Substitutions in a Minibinder Directed at CheW

The target was the chemotaxis protein CheW from Cyanophyceae.

Target sequence: MTDSFEADLDSLALPDSSYFLTQVGRRRLAFPSTEIAEVMLVDRSQVLSLPFYQPSLLGVVHVQGQLVPLVTLQVLLEGASGVTREVFNAVQLNASSQLAGIALVIDQLVGNCTAEQLAQDSTIEPFNPEIVPADLWQPRRWIPLAV

Starting binder sequence: NEEKERQAKAINYQSGKLIAYAKKLKDEELLKKLKIYADLVVKGVFGGDDEPSKEVFEKFIELLEEAVEKYNEWKKKQ

Predicted complex (target, then binder):
Amino acid sequence: MTDSFEADLDSLALPDSSYFLTQVGRRRLAFPSTEIAEVMLVDRSQVLSLPFYQPSLLGVVHVQGQLVPLVTLQVLLEGASGVTREVFNAVQLNASSQLAGIALVIDQLVGNCTAEQLAQDSTIEPFNPEIVPADLWQPRRWIPLAV
Amino acid sequence: NEEKERQAKAINYQSGKLIAYAKKLKDEELLKKLKIYADLVVKGVFGGDDEPSKEVFEKFIELLEEAVEKYNEWKKKQ
């Protein structure tokens, strides 16, 4: 008859604002905050384009001792990019997959949402990392692998 | 044209940062390779020269990654 932790149930019911809500073209995408290492602003003049890669790979940038690939999510999701910008907003992934360290270019960070809001609002899409091709950022892939 | 010039500036900017790393490391071979491949890639961006193949771009990216890795390892030892 232990109701002391029942008062804590109200705190456990608090909305978990663990998603970043973003705009990408016509879509609203939610990213689990646990999968994001950093939200970045990237100057277009610093981006090195890679002409032999898929169009969704905007290029690479050196940031704080990392060579970070920039992937334009709008191209992956909608097949076309928006207007050219002088500054890109991006979310950098911290997943342990081949996507680790990739930055996903978004139009803007809109705010946060909870898992409950995501489940109840069908206009918000959860980010699915499988939309990013596994071989998108493998610059050594056309160099014969020793493996 | 305007986009080609922007790309060339980005190449020079990124390679310049990594050339500075190679100088700090006193890695003369990396320094030489970075300068050579940055020039080849820039020439390819402006066209007319068939020299910048996919392989040249990939080698340049490898050199950028090598410079970043070596610099980060050097920093850990400091």

All structures and binding effects here were predicted by computation, and experiments might show otherwise.

1. Q7Y/L18M/E65D/E69M was made in the starting design, the first parent. In binder helix 1, Gln7 hydrogen-bonded to the backbone of target Ser49, and Leu18 grazed target His62; in helix 3, Glu65 and Glu69 brushed target Arg140. The predicted verdict for binding was essentially no change, and the parent was kept. Tyr7 met Ser49 without the bond, Met18 and Asp65 rested against target His62 and Pro139, respectively, and Met69 had no lasting contact. Small gains and losses may have cancelled.

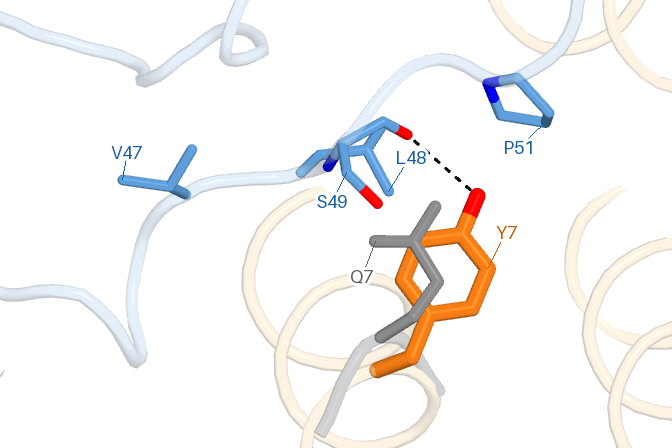
Q7Y near target Leu48, Ser49 and Pro51, with the old side chain gray, the new one orange and target residues blue. These views use one predicted model apiece and draw its polar contacts as dashes; the discussion ignores those that don't recur across predictions.

2. N72L replaced a helix 3 asparagine that hydrogen-bonded to the backbone of target Gly65. The variant's affinity was estimated to be lower than the parent's. No reliable bound structure emerged, plausibly because leucine's hydrocarbon side chain could not supply that bond.

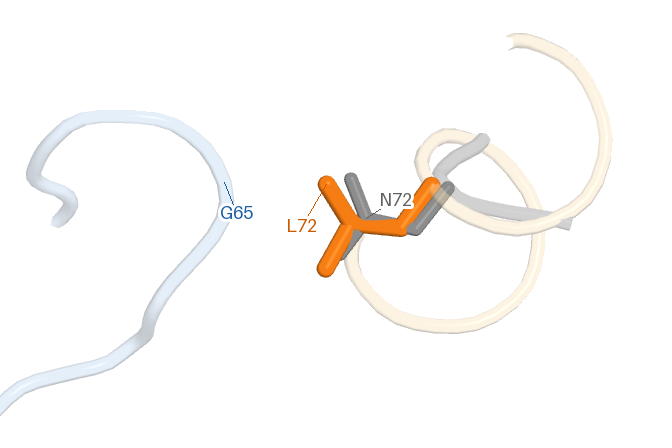
N72L beside target Gly65, with the variant overlaid on the earlier design's pose.

3. R6F/K54L changed Arg6 in helix 1, which lay against target Arg44 despite their like charges, and Lys54 in helix 3, which touched target Phe52. With both substitutions, the binder was predicted to bind worse. Its placement was uncertain, so contacts could not explain the loss.

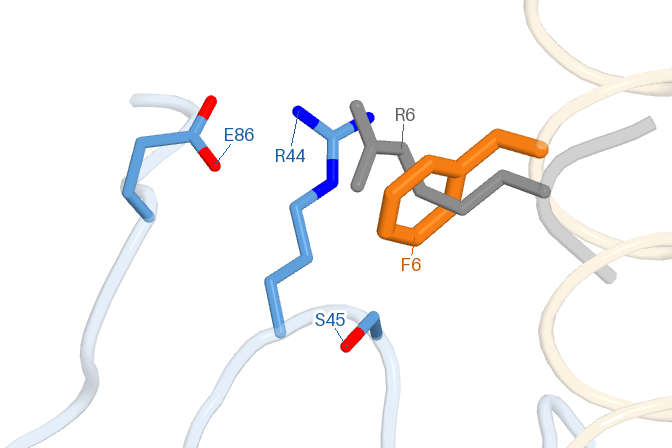
R6F with target Arg44, Ser45 and Glu86.

4. E58Y replaced a helix 3 glutamate lying against target Trp142 and Ile143. The computed verdict was no appreciable change in binding, and the parent stayed. Tyr58 leaned instead on target Phe52 and Tyr53, apparently an even trade of nonpolar contacts.

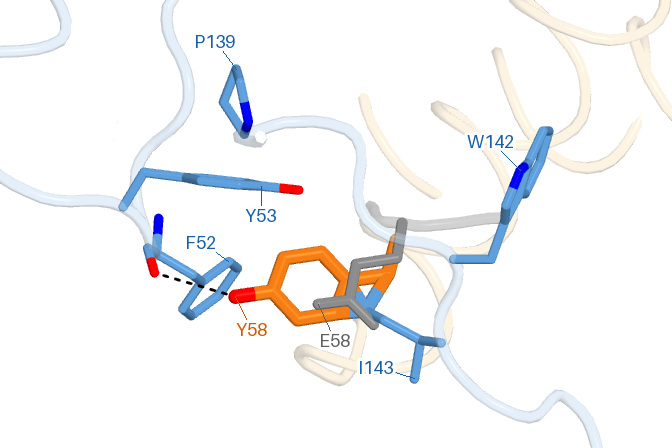
E58Y among target Phe52, Tyr53, Trp142 and Ile143.

5. R6H/Y13V/L18N/F57L altered helix 1 residues adjoining target Arg44, Gln46 and, marginally, His62, along with Phe57 in helix 3, which covered target Pro51 and Phe52. Affinity was estimated to fall below the parent's. The complex could not be modelled reliably; losing aromatic surface may have mattered, but no substitution was isolated.

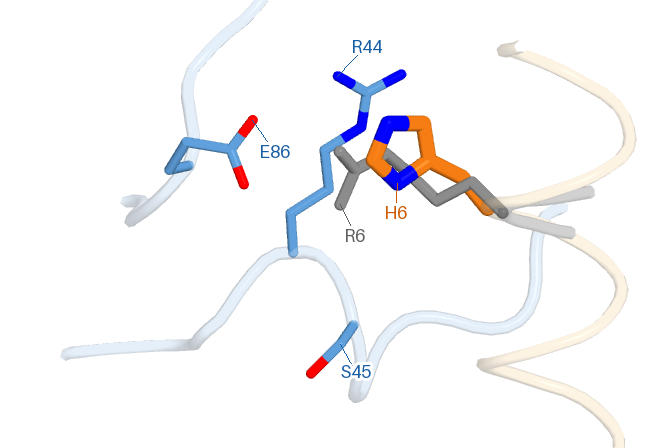
R6H with target Arg44, Ser45 and Glu86.

6. F57R/I61V/V68L/E69D changed helix 3. Phe57 had touched target Pro51 and Phe52, Ile61 target Leu50 and Pro139, and Val68 target Gly65, while Glu69 skimmed target Arg140. The variant was expected to bind worse. It found no dependable orientation, perhaps partly because a charged arginine replaced a ring facing nonpolar residues.

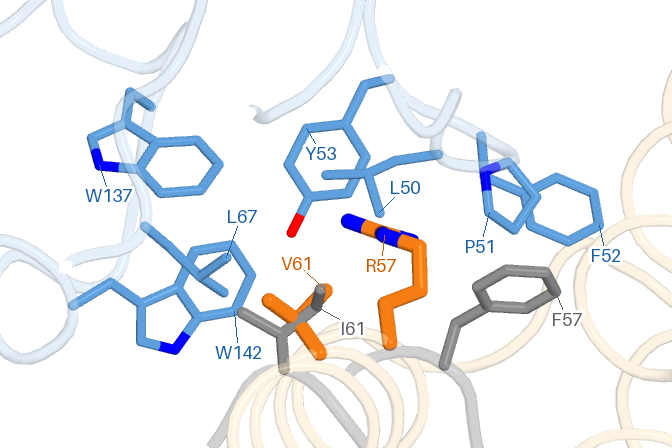
I61V and F57R near target Leu50, Pro51, Phe52 and Tyr53.

7. Q7N/Q14I/F46L/E62D spanned all three helices. Gln7 bonded to the target backbone at Ser49, and Gln14 did so at Gln46 and His62 while touching target Val61. Phe46 had no stable target contact, and Glu62 met target Ile143. The predicted verdict was a large improvement, and this variant became the parent. Asn7 kept the Ser49 bond, Ile14 settled against target Leu48, Leu46 stayed off the interface, and Asp62 grazed target Arg140. Binder Phe57 also reached target Leu50. Nonpolar burial at position 14 was a plausible contributor, though the four effects were not separated.

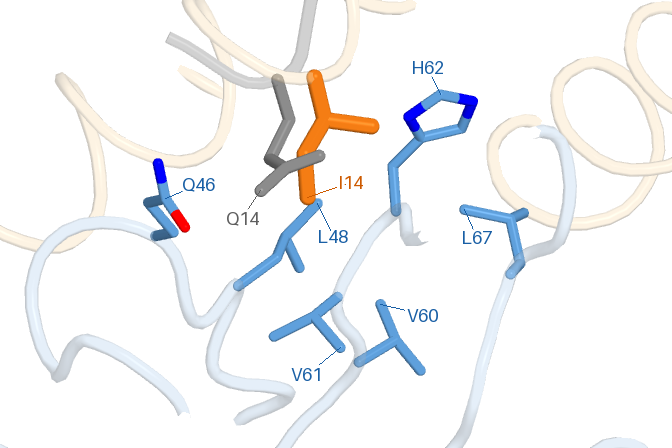
Q14I among target Gln46, Leu48, Val61, His62 and Leu67.

8. A10L/Y21R changed two helix 1 residues. Ala10 lightly contacted the target from Ser45 to Leu48, and Tyr21 lay against target His62 and hydrogen-bonded to it. Estimated affinity was lower than the parent's. Leu10 pressed on target Gln46 and Leu48, Arg21 scarcely reached His62, and binder Ile14 shifted from Leu48 to His62. Crowding by leucine, loss of the tyrosine bond, or both could have been responsible.

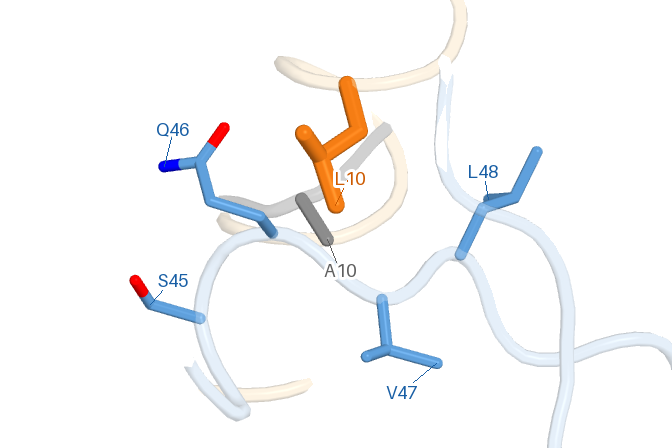
A10L beside target Ser45, Gln46, Val47 and Leu48.

9. I61L replaced a helix 3 isoleucine that contacted target Leu50. With this substitution, the binder was predicted to bind better, and it became the parent. Leu61 kept Leu50 and added target Tyr53, Arg140 and Trp142, while binder Glu58 gained a hydrogen bond to Tyr53 and a salt bridge to Arg140. Moving the side chain's branch farther from the backbone probably let the helix fit more closely.

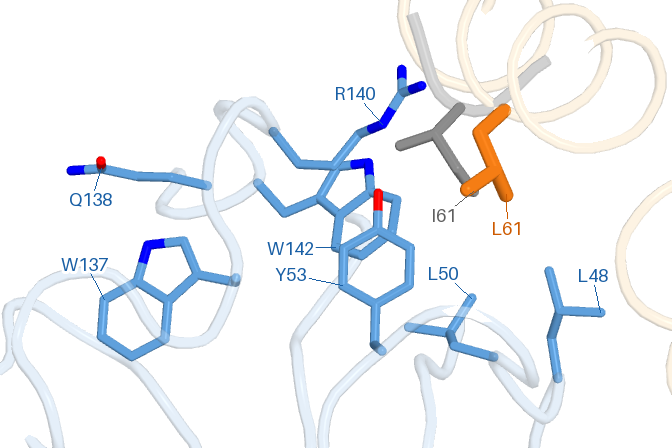
I61L among target Leu50, Tyr53, Arg140 and Trp142.

10. I14H/L31I changed Ile14, by then nestled against target Leu48, His62 and Leu67, and Leu31, which lay off the interface in helix 2. The computed verdict was severe impairment. His14 bonded to the backbone of target Gln46 but lost Leu67, and binder Leu61 and Asp62 lost interactions with target Arg140. Ile31 made no lasting target contact, leaving the polar histidine the likelier cause.

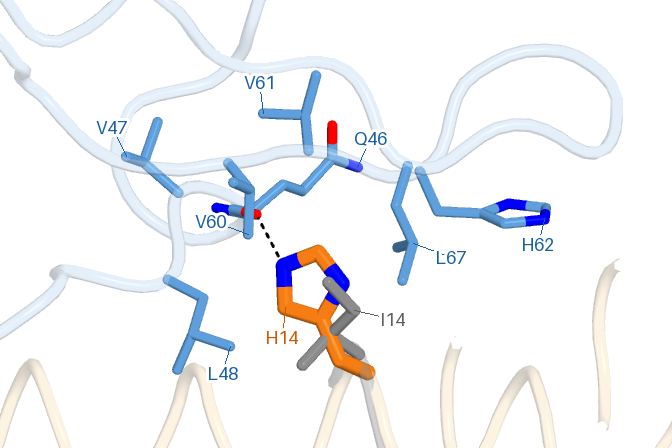
I14H with target Gln46, Leu48, Val61, His62 and Leu67.

11. L61F/E65D altered helix 3. Leu61 touched target Leu50, Tyr53, Arg140 and Trp142, while Glu65 formed a salt bridge with Arg140 and hydrogen bonds to Trp142 and the backbone of target Arg141. Affinity was estimated to be far below the parent's. No trustworthy complex resulted. Phenylalanine may have been too bulky, or aspartate too short to reach its partners.

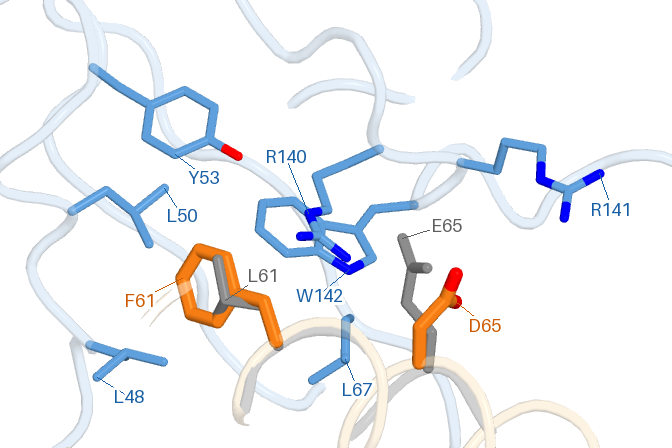
L61F/E65D near target Leu50, Tyr53, Arg140 and Trp142, with the variant overlaid on the earlier design's pose.

12. Y13H/Y21S/L64D/V68S replaced the helix 1 tyrosines contacting target Gln46 and His62, and two helix 3 residues: Leu64, which grazed target Leu48 and Leu67, and Val68, which rested on Leu67. The variant was predicted to bind much worse. Its position was unresolved, but putting charged and polar groups beside the target's leucines was a plausible liability.

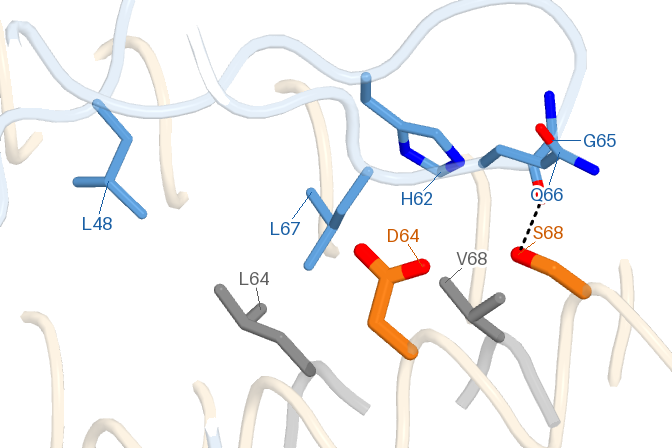
V68S and L64D near target Leu48, Gly65 and Leu67.

13. R6D/I14F changed Arg6, which adjoined target Arg44 and now formed a salt bridge with target Glu86, and Ile14, seated against target Leu48, His62 and Leu67. The modelled verdict was a large impairment. No binding arrangement was credible. Aspartate might have been repelled by Glu86, or phenylalanine might have overfilled the isoleucine's space.

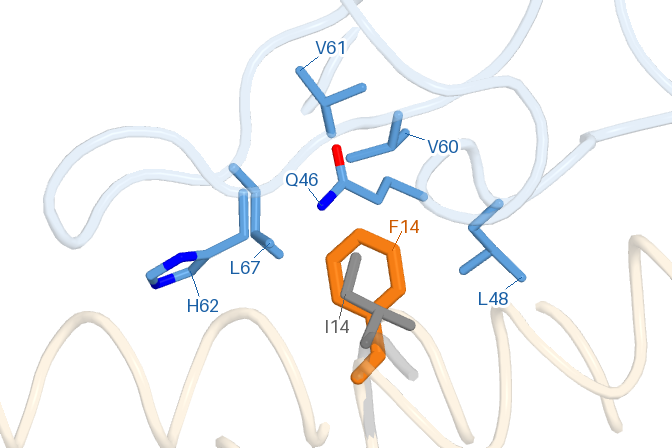
I14F among target Leu48, Val61, His62 and Leu67.

14. I14H alone replaced the helix 1 isoleucine contacting target Leu48, His62 and Leu67. Estimated affinity was far lower than the parent's. His14 bonded to the backbone of target Gln46 and touched target Val61 and His62, but left both leucines; binder Leu61 and Glu65 also lost packing against target Trp142. Histidine was thus sufficient for a large predicted loss, suggesting that a hydrogen bond could not repay the missing nonpolar contact.

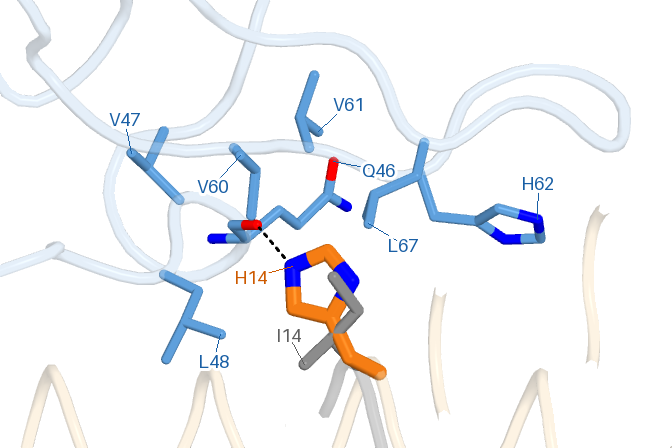
I14H beside target Gln46, Leu48, His62 and Leu67.

15. G48E/D50G changed two binder loop residues with no persistent target contact. The variant was expected to bind better and became the parent. Neither new residue engaged the target, but binder Glu51 gained contact with target Phe52, and binder Lys17 with target His62. The benefit seemed indirect, perhaps arising from a change in loop shape as the flexible glycine moved.

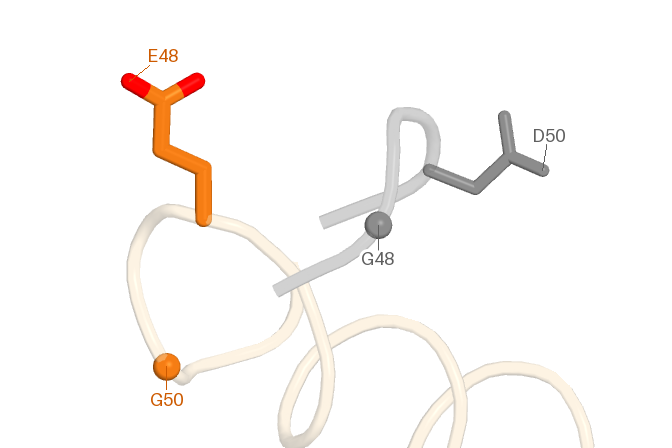
G48E/D50G, with the old binder overlaid on the new pose and no target residue near enough to draw.

16. E65Q neutralized the helix 3 glutamate that formed a salt bridge with target Arg140 and a hydrogen bond with target Trp142. The predicted verdict was severe impairment. Gln65 only brushed target Leu67 and Arg140. Because glutamine is nearly the same size as glutamate, the missing charge was the likely cause.

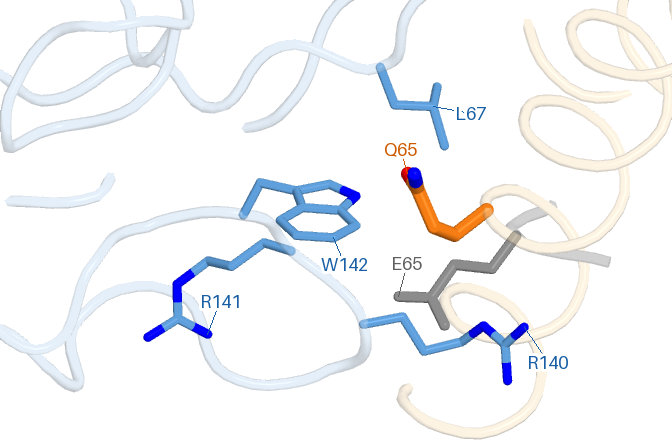
E65Q near target Leu67, Arg140, Arg141 and Trp142.

17. N7Q/I14Q restored two original helix 1 residues. Asn7 had hydrogen-bonded to target Ser49, and Ile14 had touched target Leu48, His62 and Leu67. Affinity was estimated to be far below the parent's. Gln7 kept its bond, whereas Gln14 bonded to the target backbone at Gln46 and His62 but left both leucines. Binder Glu58 and Leu61 also lost interactions with target Arg140. The resemblance to I14H pointed to position 14, without proving it responsible.

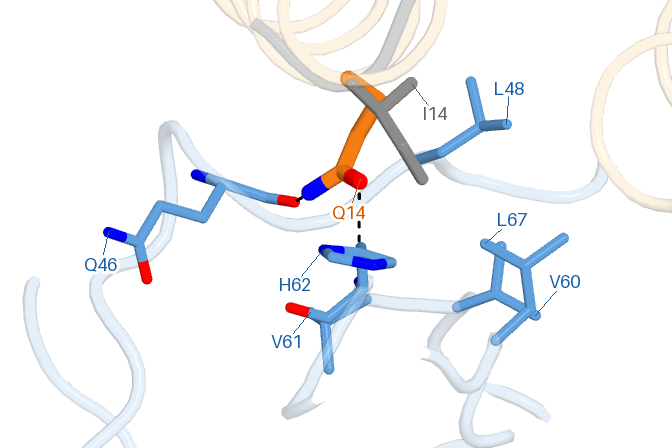
I14Q among target Gln46, Leu48, Val61, His62 and Leu67.

The best design came from trial 15 and carried Q7N/Q14I/F46L/G48E/D50G/I61L/E62D. It was predicted to bind far better than the start, with a confidently modelled interface.

Final binder sequence: NEEKERNAKAINYISGKLIAYAKKLKDEELLKKLKIYADLVVKGVLGEDGEPSKEVFEKFLDLLEEAVEKYNEWKKKQ

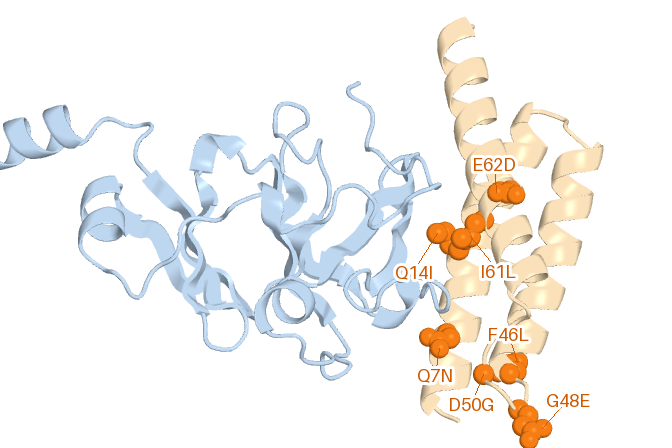
The final complex, with the target pale blue, the binder pale orange and side chains differing from the start shown as orange spheres.

The predictions favored an interface carried by binder helices 1 and 3, with medium-sized aliphatic side chains at two sites: Ile14 against target Leu48, His62 and Leu67, and Leu61 against target Leu50, Tyr53 and Trp142. They also favored acidic residues facing target Arg140, especially Glu65, accompanied by Glu58 and Asp62. Aspartate at position 65 was tolerated only in an early combination, before that salt bridge had formed. Binder Asn72 was preferred to leucine beside target Gly65. The aromatic binder residues Tyr13, Tyr21 and Phe57, the small Ala10 and Arg6 appeared worth keeping, although they were replaced only in combinations, and the Glu48/Gly50 loop seemed to help indirectly. The predictions argued against polar residues at position 14, even hydrogen-bonding ones, and against neutralizing position 65. Less certainly, they disfavored phenylalanine at 14 or 61 and polar replacements at 57, 64 and 68.